Designing a minibinder against a DUF1462 family protein

Our target is a DUF1462 family protein from Bacillaceae, possibly just one domain of it.

Target sequence: MNIDVYGAEVLCPSCVNMPSAKKTHEWLQAALDRKYPGKSIQVSYIDIYTADLKGERREFAEKVLNDEYFYPLVVLNGNVVGEGSPRLKVIYEELGKLGITSEI

Starting minibinder: GPEVEEEVEEIAERFPNDQHARKLLKLLREEGEAEEFLEIIRGKGDKRERLSALVRKVYEKAGKERGLEEFERNVLNAFKELLNQ

The predicted pose of the binder on its target:
């Protein structure tokens, strides 16, 4: 199972009160490891300026670059499950729709 | 018109990495509200209230449902210097 977090490392002045995309990646990976132990859910960080992105990753990076979505953009199984300020509750609900449940 | 589009682009160049400012300017162009934005920025009085109303208008016209309150807050912060002139 893989979740992609798209982001950029440039300074966004109006984003000052929001976690960075890298912190969102770290925070989300830690939260999923805790909530779904043994499920091996991998959170990948994708810099939107990465050259040679292909397929779905290229498509979503381009959408963020074209201001269609805010970063951090969180994509699960091809579906956007968060943008700007992703919320754990929403992500847990989307994982549940895919049959991924927590014991606690 | 072409002059409106050029002026909006000049403003956008002042906010190259601010995703909230860039998103608003994109929506203003796509929803045909760029001229009203320019009138607000150039005018006097009530700029924040008028921009807030315009932000809600274009966000809803674009079919967006989530995140309006956060977007509005971040946009007003992004343009705060223009709003205080």
């Amino acid at each position: 199972m893989n979740i992609d977090v798209y982001g950029a490392e440039v300074l966004c002045p109006s984003c000052v009160n929001m976690p960075s995309a890298k912190k969102t990646h770290e925070w989300l990976q830690a939260a999923l490891d805790r909530k779904y132990p043994g499920k091996s859910i991998q959170v990948s960080y994708i810099d939107i300026y990465t050259a040679d992105l292909k397929g779905e990753r290229r498509e979503f990076a381009e959408k963020v670059l074209n201001d269609e979505y805010f970063y951090p953009l969180v994509v699960l199984n091809g579906n956007v499950v968060g943008e700007g300020s992703p919320r754990l509750k929403v992500i847990y609900e989307e994982l549940g729709k895919l049959g991924i449940t927590s014991e606690i | 018109g072409p002059e409106v589009e050029e002026e909006v682009e000049e403003i956008a160049e002042r906010f190259p990495n601010d995703q909230h400012a860039r998103k608003l300017l994109k929506l203003l162009r796509e929803e045909g509200e760029a001229e009203e934005f320019l009138e607000i920025i150039r005018g006097k009085g009530d700029k924040r209230e008028r921009l807030s109303a315009l932000v809600r208008k274009v966000y809803e016209k674009a079919g967006k449902e989530r995140g309006l309150e956060e977007f509005e807050r971040n946009v007003l912060n992004a343009f705060k210097e223009l709003l205080n002139q």

Every structure and every change in binding here is a computed prediction, and none is a laboratory measurement.

1. We begin with Lys23→Arg, in the binder's second helix. The lysine hydrogen-bonds to the backbone of target Asp67 and Glu68 and rests against target Phe70. This variant shows a loss in predicted affinity relative to the starting design. Arginine keeps those interactions, packs against target Glu68 and adds a salt bridge to target Glu83. The contacts alone do not explain the loss, and the starting design remains our baseline.

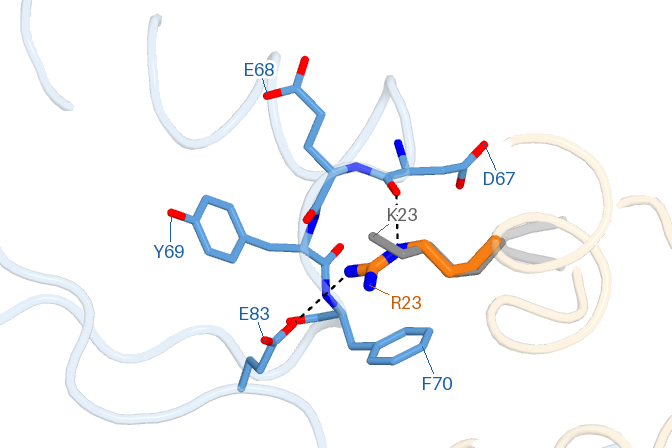
Lys23→Arg beside target Asp67, Glu68, Phe70 and Glu83, with the old side chain in gray, the new one in orange and target residues in blue. Throughout, dashed lines are the polar contacts of just the one model drawn; the text goes by what most predictions agree on, which may be fewer bonds.

2. Next comes Asn74→Arg + Asn77→Thr, in the binder's fifth helix. Both asparagines graze target Ser14, and Asn74 also brushes target Met18. In the prediction, the pair roughly matches the baseline. Arg74 hydrogen-bonds to the backbone of target Ser14 and Val16 and lies against Ser14 and Met18, while Thr77 also meets Ser14. Perhaps the cost of immobilizing a long, flexible side chain offsets the extra contacts. We keep neither substitution.

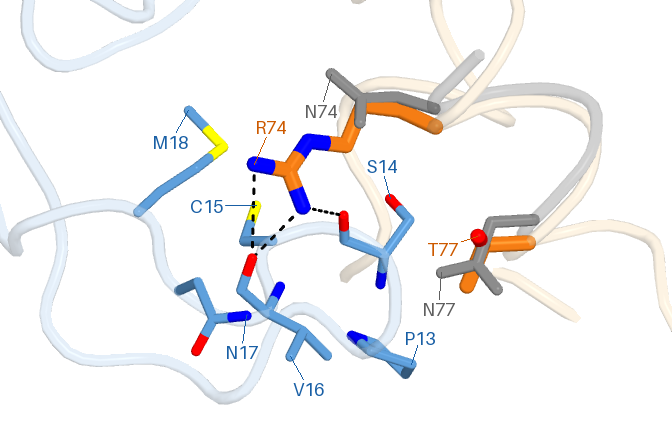
Asn74→Arg + Asn77→Thr near target Ser14, Val16 and Met18.

3. Now take Lys26→His + Ala78→Val. Binder Lys26, in the second helix, leans on target Asp67, and Ala78, in the fifth, only skims target Ser14. In the modelled complex, this variant binds much less favorably than the baseline. Both new residues make much the same contacts as the old. Elsewhere, binder Gln19 picks up target Cys12, and binder Glu70 loses its hydrogen bond to target Ser85. Weaker positive charge beside the aspartate could matter, as could valine's poorer fit to a helix, but we cannot separate the two.

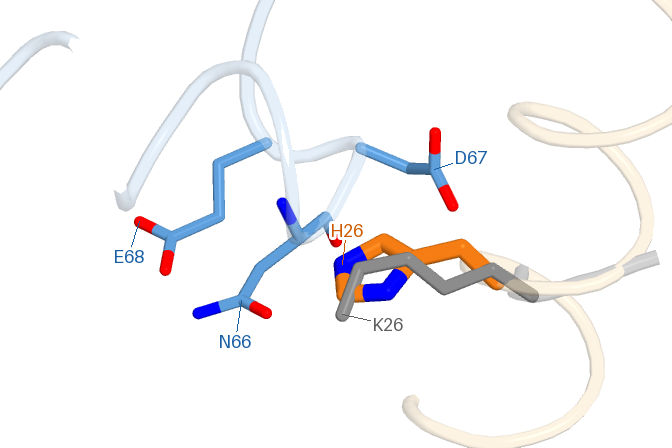
Lys26→His with target Asn66, Asp67 and Glu68.

4. Consider Asn17→Leu + Gln19→Arg. Binder Asn17 sits in a loop against target Val10. Gln19, early in the second helix, nestles among target Cys15, Phe70 and Tyr71 and hydrogen-bonds to the tyrosine's backbone. Predicted binding goes down sharply. The binder has no reliable placement, so we cannot read new contacts. Arginine may be too long for the glutamine's niche, though the leucine could also contribute.

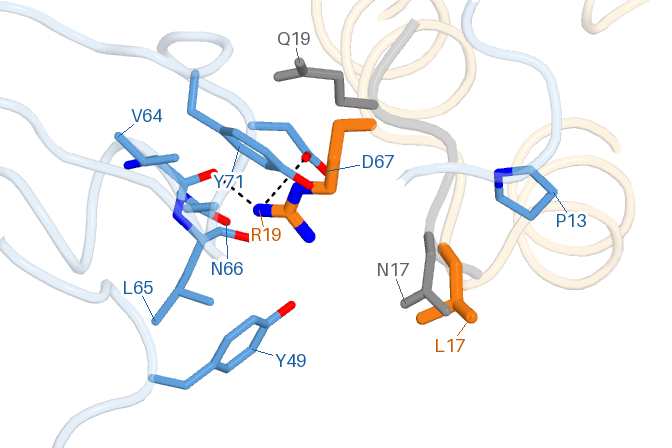
Asn17→Leu + Gln19→Arg, with target residues including Pro13, Tyr49, Asp67 and Tyr71.

5. We turn to Asn17→Asp + Arg22→Met. The asparagine touches target Val10, and the arginine, in the second helix, lies against target Asp67 and forms a salt bridge with it. The computed outcome, compared with the baseline, is a large loss. Again the binding arrangement is uncertain. Methionine cannot form that salt bridge, and together the substitutions make the binder more negative near an acidic target loop, which may be the trouble.

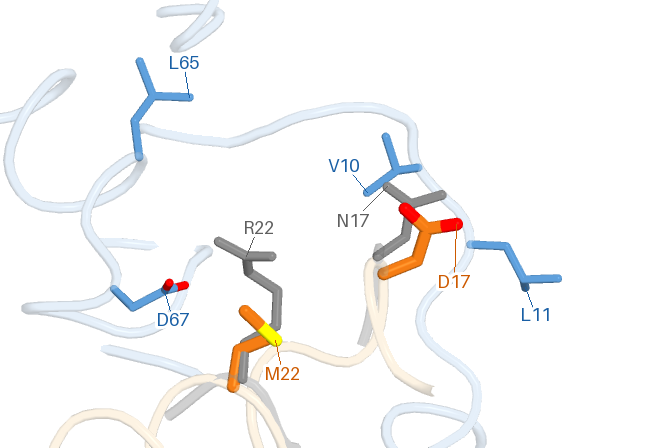
Asn17→Asp + Arg22→Met, with target Val10, Leu11, Leu65 and Asp67.

6. Here is Gln19→Glu + Glu70→Ala. Binder Gln19 holds the backbone of target Tyr71, and binder Glu70, in the fifth helix, hydrogen-bonds to target Ser85. The variant shows a steep loss in predicted affinity, and no trustworthy complex emerges. Glutamate has glutamine's shape but lacks its hydrogen-bond donor and brings a charge, while alanine has no side-chain group to bond with the serine. Either change could be responsible.

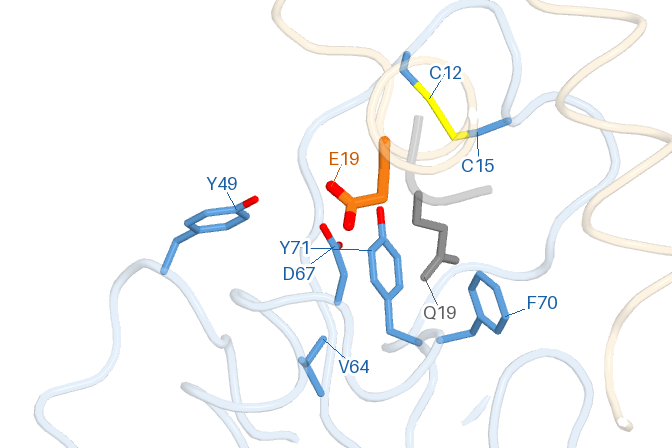
Gln19→Glu with target residues including Cys15, Asp67, Phe70 and Tyr71.

7. Now we have Asn17→Asp + Ala78→Pro, at the binder positions that touch target Val10 and skim target Ser14. This pair is predicted to underperform the baseline by a wide margin. Asp17 still meets Val10 and Pro78 presses on Ser14, but binder Lys23 loses its hydrogen bond to the backbone of target Asp67. Proline tends to disrupt helices, so distortion of the fifth helix is plausible, although this variant does not isolate it.

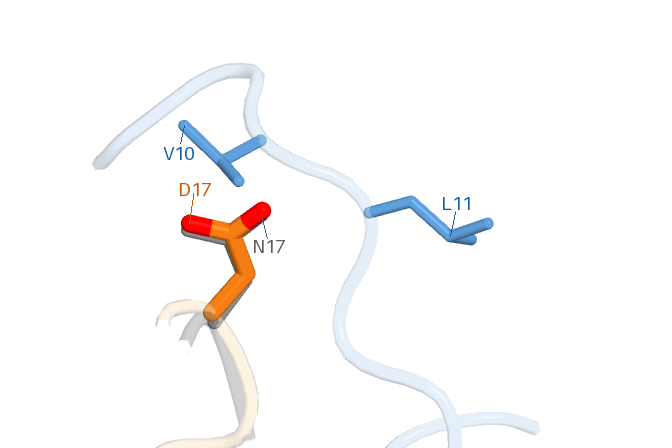
Asn17→Asp beside target Val10 and Leu11.

8. Gly67→Leu + Phe71→Gln changes neighboring turns of the binder's fifth helix. The glycine has no lasting contact with the target, and the phenylalanine rests on target Phe70. In the modelled complex, this variant binds more favorably than the baseline. Leu67 reaches target Phe70 and Glu83, and Gln71 keeps the contact with Phe70. Binder Tyr59 now joins them on that ring, and binder Glu70 settles against target Ser85. Leucine may fill empty space and steady the helix, while the slimmer glutamine may let its neighbors close in. The credit belongs to the pair, which becomes our baseline.

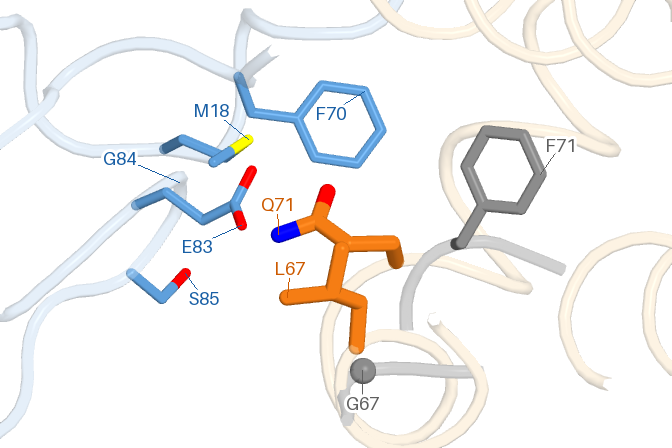
Gly67→Leu + Phe71→Gln near target Phe70, Glu83 and Ser85.

9. Next is Arg66→Lys, also in the fifth helix, where the arginine forms a salt bridge with target Glu83. Predicted binding goes down. Lysine keeps the charge but finds no regular partner. Binder Lys26 gains a hydrogen bond to the backbone of target Asn66, but binder Arg22, Tyr59 and Glu70 lose their packing against target Asp67, Phe70 and Ser85, respectively. In this baseline, the shorter side chain seems unable to hold Glu83, and the surrounding fit may loosen as a result. Arg66 stays.

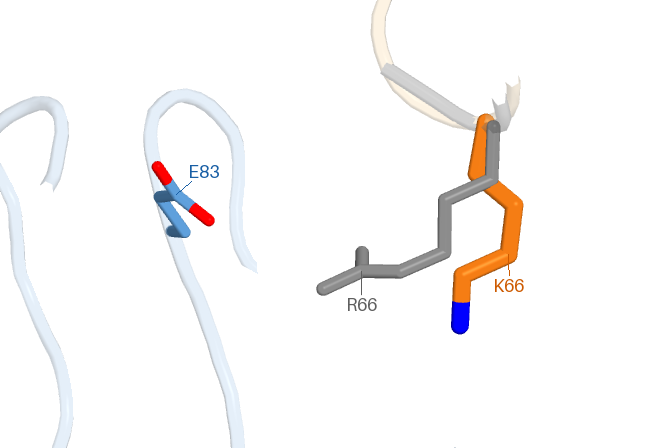
Arg66→Lys with target Glu83.

10. We now look at Asn17→Asp alone, in the binder loop that touches target Val10. Against the baseline, the computed outcome is a wash. Aspartate is about the same size and keeps the same contact. That hints that Arg22→Met and Ala78→Pro drove the losses in variants 5 and 7, although those had a different baseline. We keep Asn17.

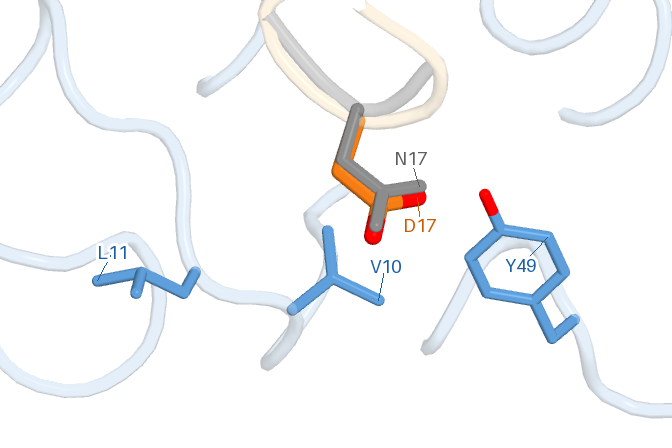
Asn17→Asp with target Val10, Leu11 and Tyr49.

11. With Leu67→Tyr, we replace the binder leucine that lies against target Phe70 and Glu83. The variant shows a large loss in predicted affinity. Tyrosine touches Glu83 and hydrogen-bonds to it, but leaves Phe70. Binder Tyr59 also comes away from Phe70, and binder Glu70 stops packing against target Ser85. The rigid ring probably fits poorly here, and a new hydrogen bond does not make up for the lost packing.

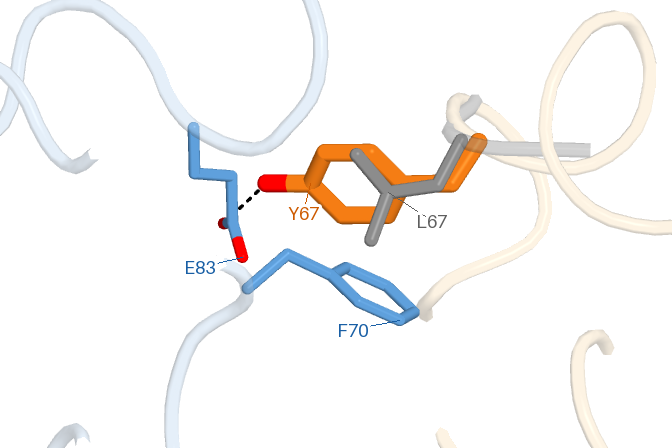
Leu67→Tyr beside target Phe70 and Glu83.

12. We return to Lys23→Arg, now with binder Leu67 and Gln71 in place. The lysine hydrogen-bonds to the backbone of target Asp67 and Glu68 and lies along target Tyr69 and Phe70. The variant is predicted to outperform the baseline. Arginine gives up the bond to Asp67, keeps the rest, packs against Glu68 and forms a salt bridge with target Glu83. Binder Lys26 also gains a hydrogen bond to the backbone of target Asn66.

That same salt bridge appears in variant 1, which predicts a loss, so it cannot be the whole explanation. Presumably the remodelled fifth helix gives arginine a better setting. We carry Arg23 forward.

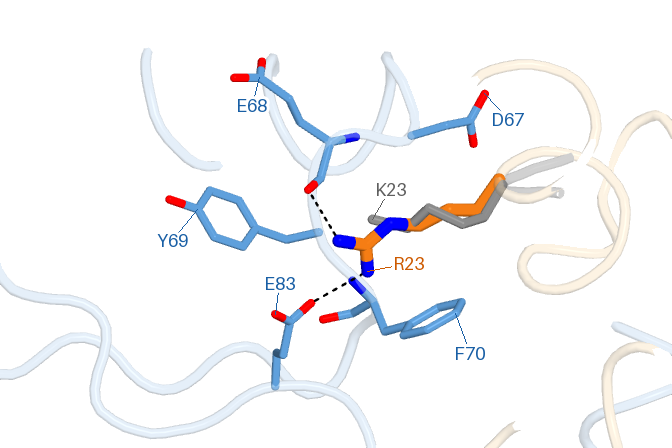
Lys23→Arg with target Asp67, Glu68, Tyr69, Phe70 and Glu83.

13. Consider Arg23→Tyr + Gln71→Asn. Binder Arg23 spans target Glu68, Tyr69, Phe70 and Glu83, and binder Gln71 rests on Phe70. In the modelled complex, this variant binds far less favorably than the baseline. Tyr23 retains only Phe70, losing both the backbone hydrogen bond and the salt bridge, and the shorter Asn71 hardly reaches that ring. Binder Lys64 pairs with Glu83 instead, apparently without compensating. Both substitutions thin out the contacts, so both may contribute.

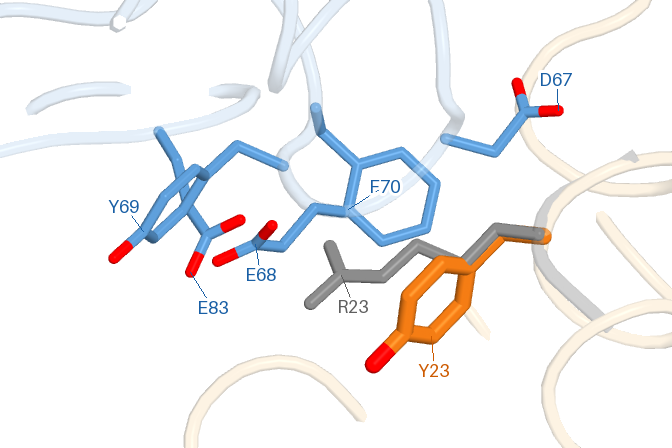
Arg23→Tyr with target Glu68, Tyr69, Phe70 and Glu83.

14. Arg73→Glu reverses the charge of a residue in the binder's fifth helix that makes no sustained contact with the target. Predicted binding goes down steeply. The glutamate makes no such contact either, yet binder Leu67 loses both target Phe70 and Glu83, and binder Arg66 comes close to the like-charged target Arg87. The effect looks indirect, perhaps through altered charge interactions that reposition the helix.

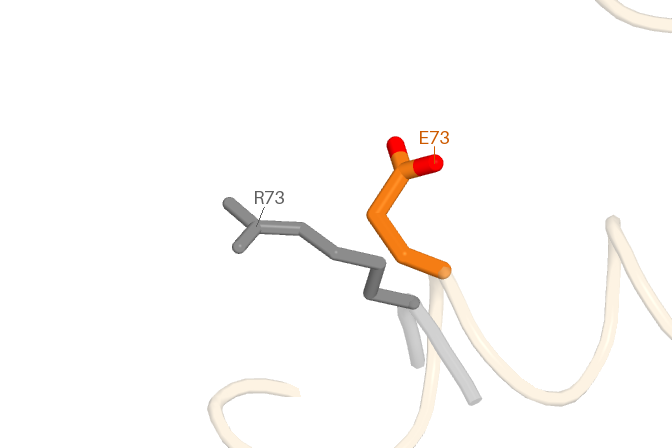
Arg73→Glu, with no target residue near enough to be drawn.

15. Now take Phe15→Leu + His20→Tyr. Binder Phe15 lies in a loop with no persistent target contact. His20, in the second helix, hydrogen-bonds to target Ser14 and fits against Ser14, Cys15 and Phe70. The computed outcome, relative to the baseline, is a large loss.

Leu15 stays clear of the target, Tyr20 meets target Asn17 and Phe70, and the whole binder shifts. Binder Asn17 leaves target Val10, and binder Asp18 loses target Pro13 and its bond to the Ser14 backbone. New links form, from binder Arg23 to the backbone of target Tyr69 and from binder Glu70 to target Arg87. Tyrosine may be too bulky for the histidine's place, though Leu15 could also reshape the loop.

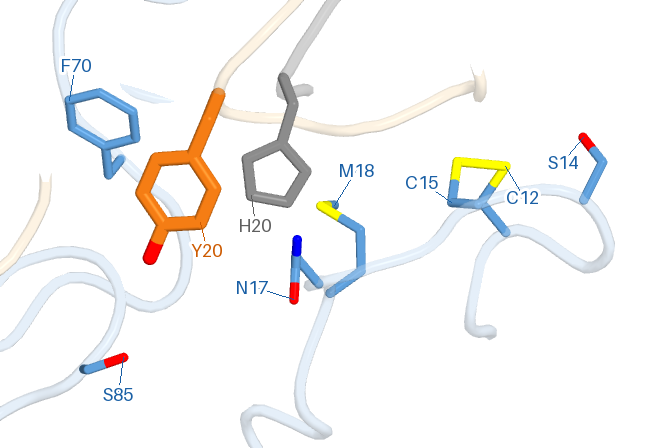
His20→Tyr with target residues including Ser14, Cys15, Asn17 and Phe70.

16. Here we have Tyr59→Phe + Arg66→Glu. Binder Tyr59, in the fourth helix, rests on target Phe70, while binder Arg66 no longer has a steady partner on the target. This variant shows a gain in predicted affinity. Phe59 keeps the ring contact and Glu66 stays off the target, so the contacts offer no explanation. Removing a hydroxyl may suit the nonpolar patch. With binder Arg23 now holding target Glu83, Arg66 may be dispensable in a way it is not in variant 9, and glutamate would avoid repelling target Arg87. We keep both substitutions without knowing their separate effects.

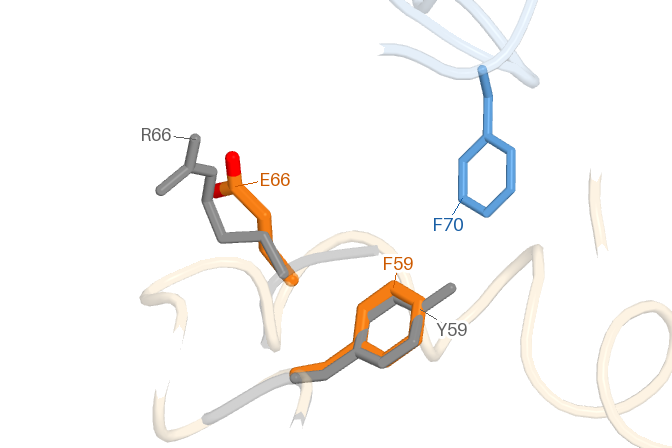
Tyr59→Phe + Arg66→Glu with target Phe70.

That gives us the best design overall, carrying Lys23→Arg + Tyr59→Phe + Arg66→Glu + Gly67→Leu + Phe71→Gln. It is predicted to bind far better than the starting design, with a confidently modelled interface.

Final minibinder: GPEVEEEVEEIAERFPNDQHARRLLKLLREEGEAEEFLEIIRGKGDKRERLSALVRKVFEKAGKEELLEEQERNVLNAFKELLNQ

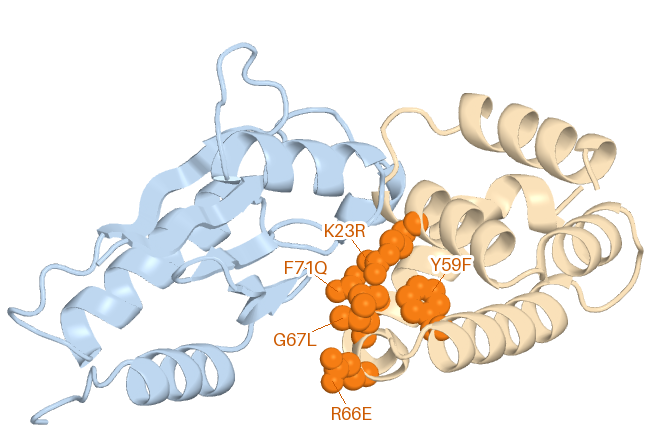
The final complex, with the target in pale blue, the binder in pale orange and the side chains that differ from the start as orange spheres.

So what does this target want? The predictions favor close packing around target Phe70, supplied by binder Gln19, His20, Arg23, Phe59, Leu67 and Gln71. That means an aromatic ring at binder position 59, a medium aliphatic side chain at 67 and a polar one of glutamine's reach at 71, where it also hydrogen-bonds to target Ser85 beside binder Glu70.

They also favor keeping the binder's polar anchors: Asp18 and His20 on target Ser14, and Gln19 on the backbone of target Tyr71. Binder position 17 accepts asparagine or aspartate against target Val10. Facing the target's acidic residues, the favored side chains are long and positive, with Arg22 and Lys26 at Asp67, and Arg23 at Glu68 and Glu83 once Leu67 and Gln71 are present.

The predictions argue against tyrosine at binder position 67 and against reversing the charge of Arg73, even though it has no steady target contact. More tentatively, because these came in pairs, they disfavor a charge at binder position 19, tyrosine at 20 or 23, loss of the basic side chain at 22 or 26, and valine or proline at 78. Above all, they favor preserving the fit around Phe70 and Ser14 over adding a hydrogen bond or salt bridge at its expense.